Target: DUF1254 domain-containing protein from Pseudomonadota (possibly a single domain of it).

Target sequence: MIQLPRFRQFLAVAVVLTTALSLAPARTLADDWSYMDDRSTPEKLIESYYYAINNKFYVQAYSYFQPDMAPADFGKWAKGYADTETVSVKLGSADADPGAGQIYWNVPVVLSARKTDGSSKVFTGCYRIHMTNLGMQTDPPYQPMGIVSATLKEANTAYDKAAPGSC

Starting minibinder sequence: MVLARLVLRVNVEGPHGLRLVEVRVDFHDDGTATVTFTFEWRGRRKEYTVKVEDDDDSIEIAIGIKLFRYLNPQRLYEAIKEQVRRFR

Predicted structure:
Amino acid sequence: MIQLPRFRQFLAVAVVLTTALSLAPARTLADDWSYMDDRSTPEKLIESYYYAINNKFYVQAYSYFQPDMAPADFGKWAKGYADTETVSVKLGSADADPGAGQIYWNVPVVLSARKTDGSSKVFTGCYRIHMTNLGMQTDPPYQPMGIVSATLKEANTAYDKAAPGSC
Amino acid sequence: MVLARLVLRVNVEGPHGLRLVEVRVDFHDDGTATVTFTFEWRGRRKEYTVKVEDDDDSIEIAIGIKLFRYLNPQRLYEAIKEQVRRFR
Repeated sequence: MIQLPRFRQFLAVAVVLTTALSLAPARTLADDWSYMDDRSTPEKLIESYYYAINNKFYVQAYSYFQPDMAPADFGKWAKGYADTETVSVKLGSADADPGAGQIYWNVPVVLSARKTDGSSKVFTGCYRIHMTNLGMQTDPPYQPMGIVSATLKEANTAYDKAAPGSC
Repeated sequence: MVLARLVLRVNVEGPHGLRLVEVRVDFHDDGTATVTFTFEWRGRRKEYTVKVEDDDDSIEIAIGIKLFRYLNPQRLYEAIKEQVRRFR
């Protein structure tokens, strides 16, 4: 009934952070290792989200949702990307809607989702992004910028011809 | 009842001066686990707990979500790039 051996996998998560801090340098192929995780603007956040999806880093991708707006079942949400090979994204300009210590952004997007079977679908729509101004936050941890919602609709327009609309 | 406890003292700094001090996993006799995160920011320290099923995937996902949400591994990436540049 006691399940003591499971803590090795927790050490793997913590060890990844600790091991990365203690990495010994070694020569590797140039530019083999790249990484994006940028919450500095709504546009960069969406780019980081699709970077994570495209690299199958679903825990990273899931982390971009505001906690109360995240899909309830991580596994079901991640499985929804199982047959997605690559998502390309075009972004319009974020339209900021600040007030009462909160900032919301609406970001127009065009997506092309290429599936593992070689087919593609094009979507247009909007992401809604949110942050509480840092000056309004007092308790740790601070609440970073995050995704509140996305409204996406399949489009008949070819990706090359589609332009982000307005939100 | 807590059957076992794992304590990871990590002390990893993220953006805006946020620090994750500790991750603690308590394994309970009802087949659940609780994962407690101790954060420090602006001179204040607070614990936050999530309850999950006591299986490796559920616990690892809960930890990973907090790591990616709050710690911005980009700082670690920049530190690694600097080490590679110095080595060259």

All structures and binding effects described here were computed, and none was measured experimentally.

## Design 1

Relative to the starting binder, p.Phe68Asn + p.Phe87Tyr was predicted to destabilize the complex severely. Binder Phe68, in the first helix, had packed against target Val59 and Gln60 and made a backbone hydrogen bond to target Arg39; Phe87, in the second helix, had no persistent contact. The variant could not be placed reliably on the target. Replacing the ring at 68 with a small polar amide was the likelier cause, although the substitutions were not tested separately.

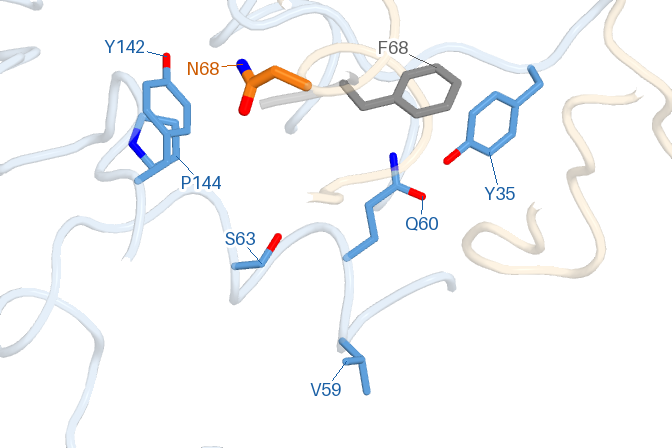
p.Phe68Asn near target Val59 and Gln60, with the old side chain in gray, the new one in orange and target residues in blue. These views use one predicted model apiece and draw its polar contacts as dashes; the text follows the consensus of the predictions, so the two can differ.

## Design 2

Predicted affinity was lower with p.Leu67Pro. Binder Leu67 had made no consistent target contact, yet the variant's binding mode was uncertain. Proline lacks the amide hydrogen needed within a helix and may have distorted the first helix just before its contact residues at 68 to 70.

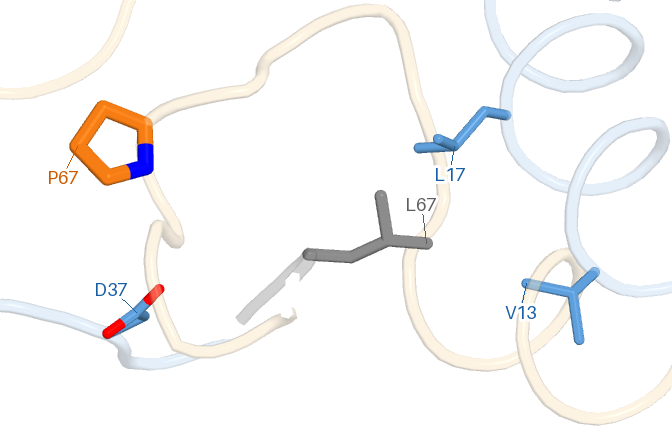
p.Leu67Pro superimposed on the earlier pose, with target Val13, Leu17 and Asp37.

## Design 3

Computed binding went down sharply with p.Pro15Glu + p.Asp56Asn. Binder Pro15, in the second strand, had only grazed target Tyr142, while Asp56, in the first helix, had formed a salt bridge with target Arg6. No dependable arrangement emerged for the variant. Neutralizing the aspartate or losing proline's backbone rigidity could each have contributed.

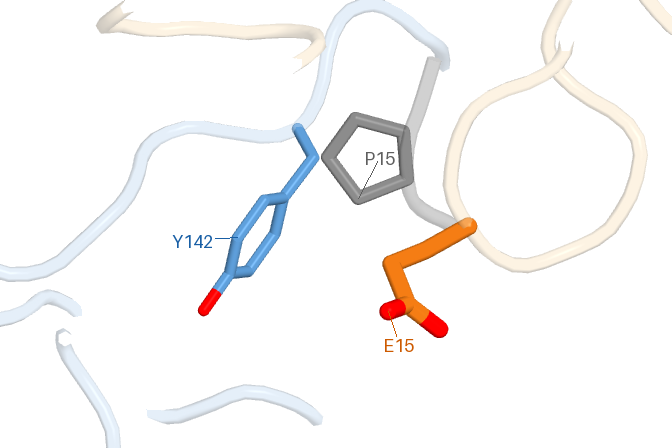
p.Pro15Glu beside target Tyr142.

## Design 4

The substitution p.Arg86Ala was predicted to stabilize the complex and was carried forward. Position 86, in the binder's second helix, had no lasting target contact as either residue. The binder shifted, however: its Arg5 gained backbone hydrogen bonds with target Val15 and Leu17 and packed against Val16, while its Tyr77 left target Trp33. Pairing of the binder's first strand with a target strand may have accounted for the gain, but the contacts did not reveal how alanine promoted it.

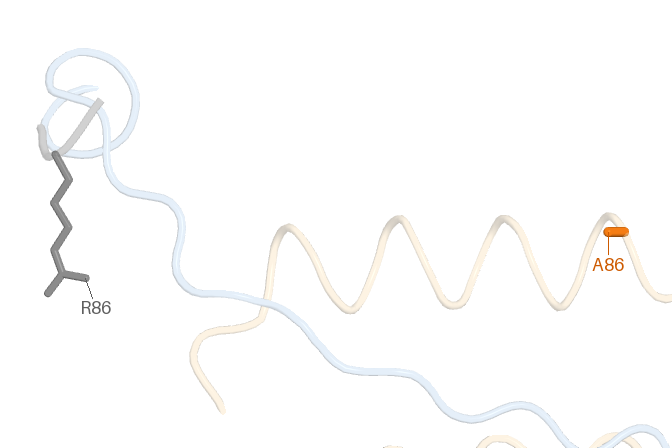
p.Arg86Ala, with the old binder superimposed on the new pose and no target residue near enough to draw.

## Design 5

By the score, p.Leu8Ile + p.Glu40Ile was far inferior to the best design so far. Binder Leu8, in the first strand, had rested against target Leu21, and Glu40, in the fourth, had lightly brushed target Pro140. The variant's placement was unreliable. Isoleucine branches closer to the backbone than leucine and may have fitted poorly at 8, while at 40 it removed a charge; neither effect was isolated.

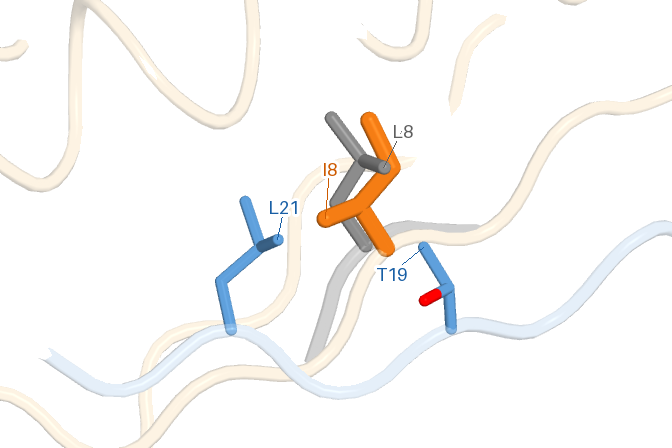
p.Leu8Ile overlaid on the earlier pose, near target Thr19 and Leu21.

## Design 6

On its own, p.Ile65Ala was expected to hurt binding greatly. Binder Ile65 had packed from the first helix against target Tyr62, and with alanine no convincing complex was obtained. A methyl group probably could not cover the aromatic surface that isoleucine had buried.

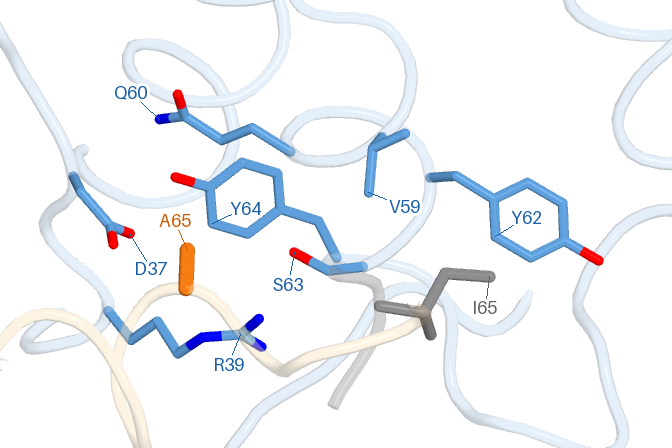
p.Ile65Ala overlaid on the earlier pose, with target residues including Val59, Tyr62 and Ser63.

## Design 7

With p.Arg9Lys, predicted affinity was essentially unchanged, and the substitution was not retained. Like arginine, lysine in the binder's first strand lay against target Thr18 and Ala20 and formed backbone hydrogen bonds with Thr19 and Leu21. Elsewhere, binder Leu76 lost contact with target Leu21. Main-chain pairing and a long aliphatic stem, which both residues offer, evidently mattered more than the type of basic group.

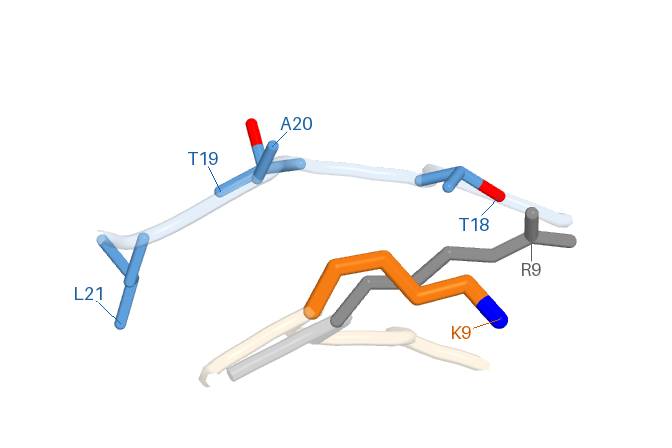
p.Arg9Lys alongside target Thr18, Thr19, Ala20 and Leu21.

## Design 8

Computed binding went up markedly with p.Asn72Lys, which joined Ala86 in the best design so far. In the loop between the binder's helices, Asn72 had scarcely reached target Tyr35 and Asp37, whereas lysine hydrogen-bonded to the Asp37 backbone. Its length and positive charge plausibly suited this acidic target loop, although no salt bridge was seen. Binder Tyr77 also gained packing against target Val59, while binder Leu6 lost target Leu17 and binder Arg9 lost its contacts with target Thr19 and Ala20.

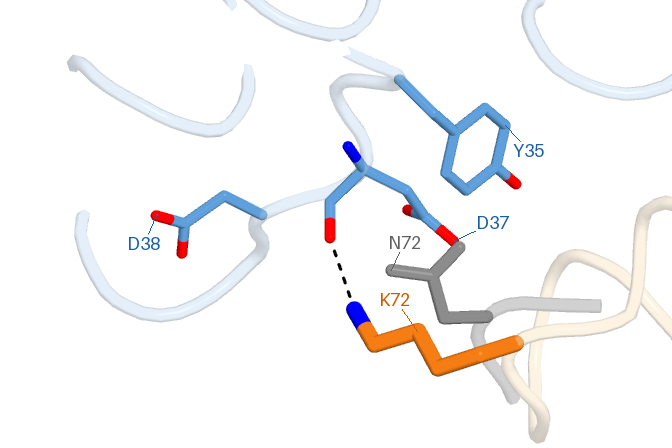
p.Asn72Lys with target Tyr35, Asp37 and Asp38.

## Design 9

The pair p.Leu8Asn + p.Phe68His was predicted to destabilize the complex strongly. Binder Leu8 had no regular target contact at this stage, whereas Phe68 still lay against target Val59 and Gln60. No well-defined binding mode remained. Histidine is aromatic but smaller and more polar than phenylalanine, so the result agreed with design 1 in suggesting a need for a hydrophobic ring at 68. Asparagine at 8 might also have weakened the binder's first strand.

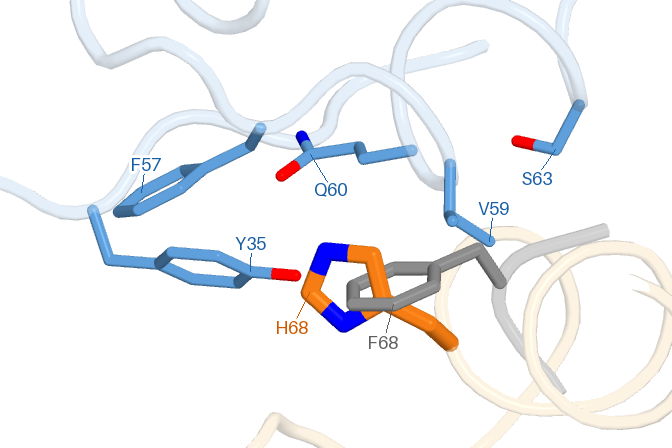
p.Phe68His superimposed on the earlier pose, with target residues including Tyr35, Val59 and Gln60.

## Design 10

Predicted affinity was much lower for p.Leu18Ile + p.Lys46Glu. Isoleucine in the binder's third strand preserved leucine's packing against target Pro141 and Tyr142. In the fifth strand, Glu46 still touched target Pro140, but the lysine's salt bridge to target Asp139 gave way to two negative charges in close proximity. The binder shifted, and its Tyr70 gained contact with target Tyr142. Charge repulsion was the most plausible explanation, though it was not tested alone.

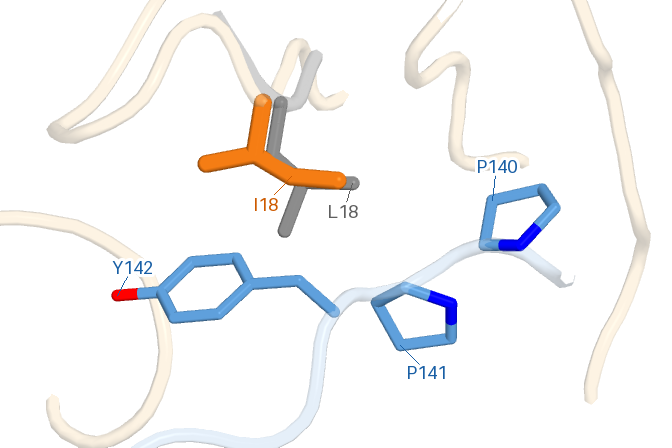
p.Leu18Ile next to target Pro140, Pro141 and Tyr142.

## Design 11

Together, p.Phe39Trp + p.Ala79Asp were expected to help binding, and both were kept. In the binder's fourth strand, Phe39 had by now contacted only target Pro141, whereas tryptophan spanned Pro140 and Pro141. In the second helix, Ala79 had no stable contact, and aspartate only skimmed target Leu21 and Ser22. Binder Pro15 also gained a backbone hydrogen bond to target Tyr142, and binder Gln83 packed against target Leu21. Proline rings stack well on broad aromatic faces, which might explain the gain, but neither substitution could be credited individually.

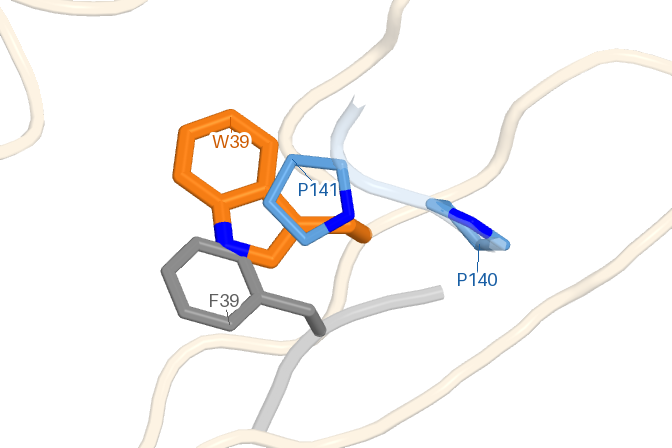
p.Phe39Trp with target Pro140 and Pro141.

## Design 12

The p.Gln74Ala variant was comparable by the score to the best design so far and was not adopted. Binder Gln74, early in the second helix, had packed against target Tyr35; alanine instead touched target Ala30 and Trp33 and made a backbone hydrogen bond to Tyr35. The binder's first three residues gained contacts with target Ala14, Val16 and Leu17, while binder Arg5 and Phe87 lost packing against Val16 and Leu17, respectively. These exchanges apparently balanced out.

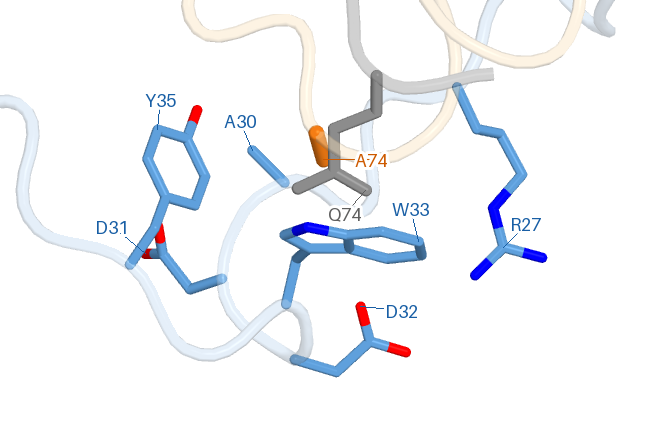
p.Gln74Ala with target residues including Ala30, Trp33 and Tyr35.

## Design 13

Introducing p.Arg69Pro made computed binding go down steeply. Despite lying near the like-charged target Arg39, binder Arg69 had made a backbone hydrogen bond to it. It had also hydrogen-bonded to the target's Phe65 backbone, Gln66 and Gln143, and packed against Pro67 and Pro144. The variant had no trustworthy placement, probably because proline could not supply this network and also strained the first helix.

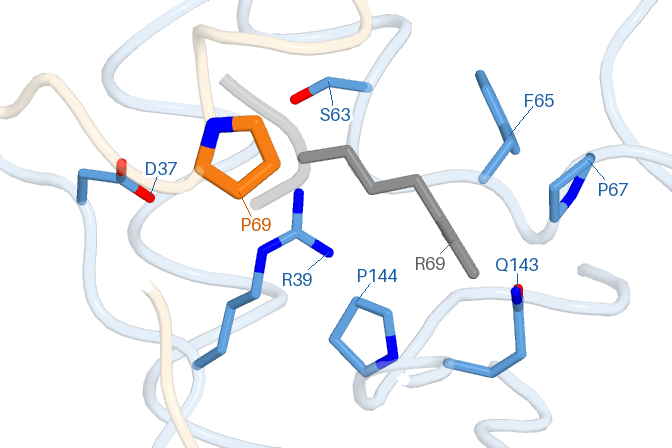
p.Arg69Pro overlaid on the earlier pose, with target residues including Arg39, Phe65, Pro67 and Gln143.

## Design 14

The combination p.Leu8Tyr + p.Tyr70Phe was expected to hurt binding substantially. Binder Leu8 had again been touching target Leu21, and Tyr70, in the first helix, had packed against target Pro141 and Pro144. The variant's position on the target was unresolved. Phenylalanine retains the ring, so crowding by tyrosine at 8 was plausible, though a role for the lost hydroxyl at 70 could not be excluded.

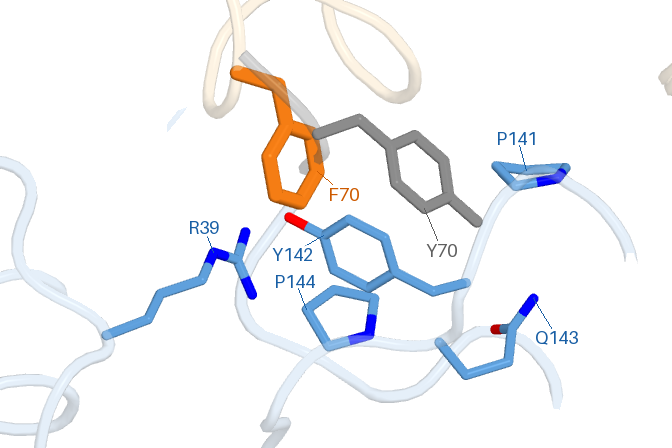
p.Tyr70Phe superimposed on the earlier pose, with target residues including Pro141 and Pro144.

## Design 15

Predicted affinity was far lower after p.Arg5Met. Binder Arg5, in the first strand, had packed against target Val16 and paired through its backbone with Leu17. Methionine could in principle do both, yet no reliable complex was modelled; the contacts did not explain this loss.

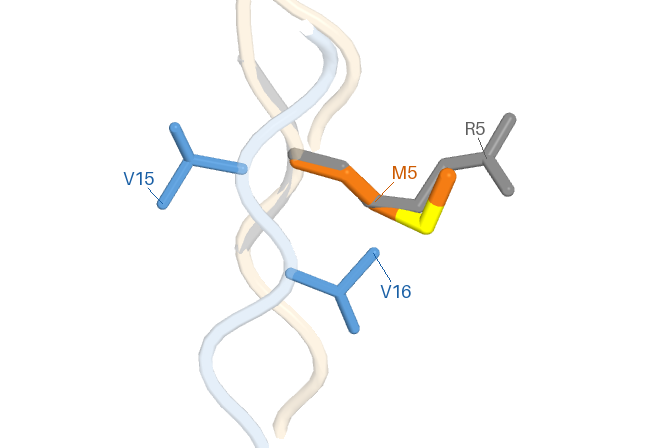
p.Arg5Met overlaid on the earlier pose, beside target Val15 and Val16.

## Overall best design and target preferences

Design 11, carrying p.Phe39Trp + p.Asn72Lys + p.Ala79Asp + p.Arg86Ala, was best overall. Its predicted affinity was much higher than that of the starting binder, and its interface was modelled with confidence.

Final sequence: MVLARLVLRVNVEGPHGLRLVEVRVDFHDDGTATVTFTWEWRGRRKEYTVKVEDDDDSIEIAIGIKLFRYLKPQRLYEDIKEQVRAFR

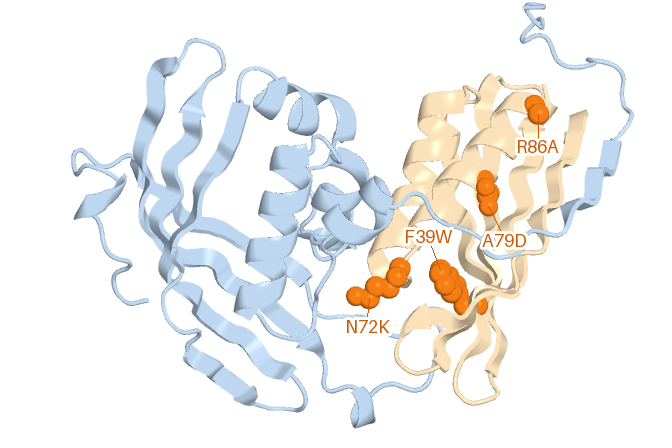
The final complex, with the target in pale blue, the binder in pale orange and side chains differing from the start as orange spheres.

The predictions favored aromatic and aliphatic side chains (binder Leu18, Trp39, Trp41, Tyr48 and Tyr70) around the target's proline-rich loop at 140 to 144, with basic binder Arg44 and Lys46 facing target Asp139. In the binder's first helix, they favored a bulky hydrophobic residue at 65 against target Tyr62, phenylalanine at 68 against target Val59 and Gln60, and arginine at 69 for its hydrogen bonds. Lysine at 72, reaching the target Asp37 backbone, gave the clearest predicted gain from a single substitution.

The binder's first strand paired with target residues 17 to 21, where the predictions favored keeping binder Arg5 and accepted either arginine or lysine at 9. Alanine was tolerated at binder position 74 and preferred at 86. Proline in the first helix and truncation of Ile65 were disfavored. So were an acidic residue at 46, polar residues at 68 and replacements of Leu8, although these were seen only alongside second substitutions.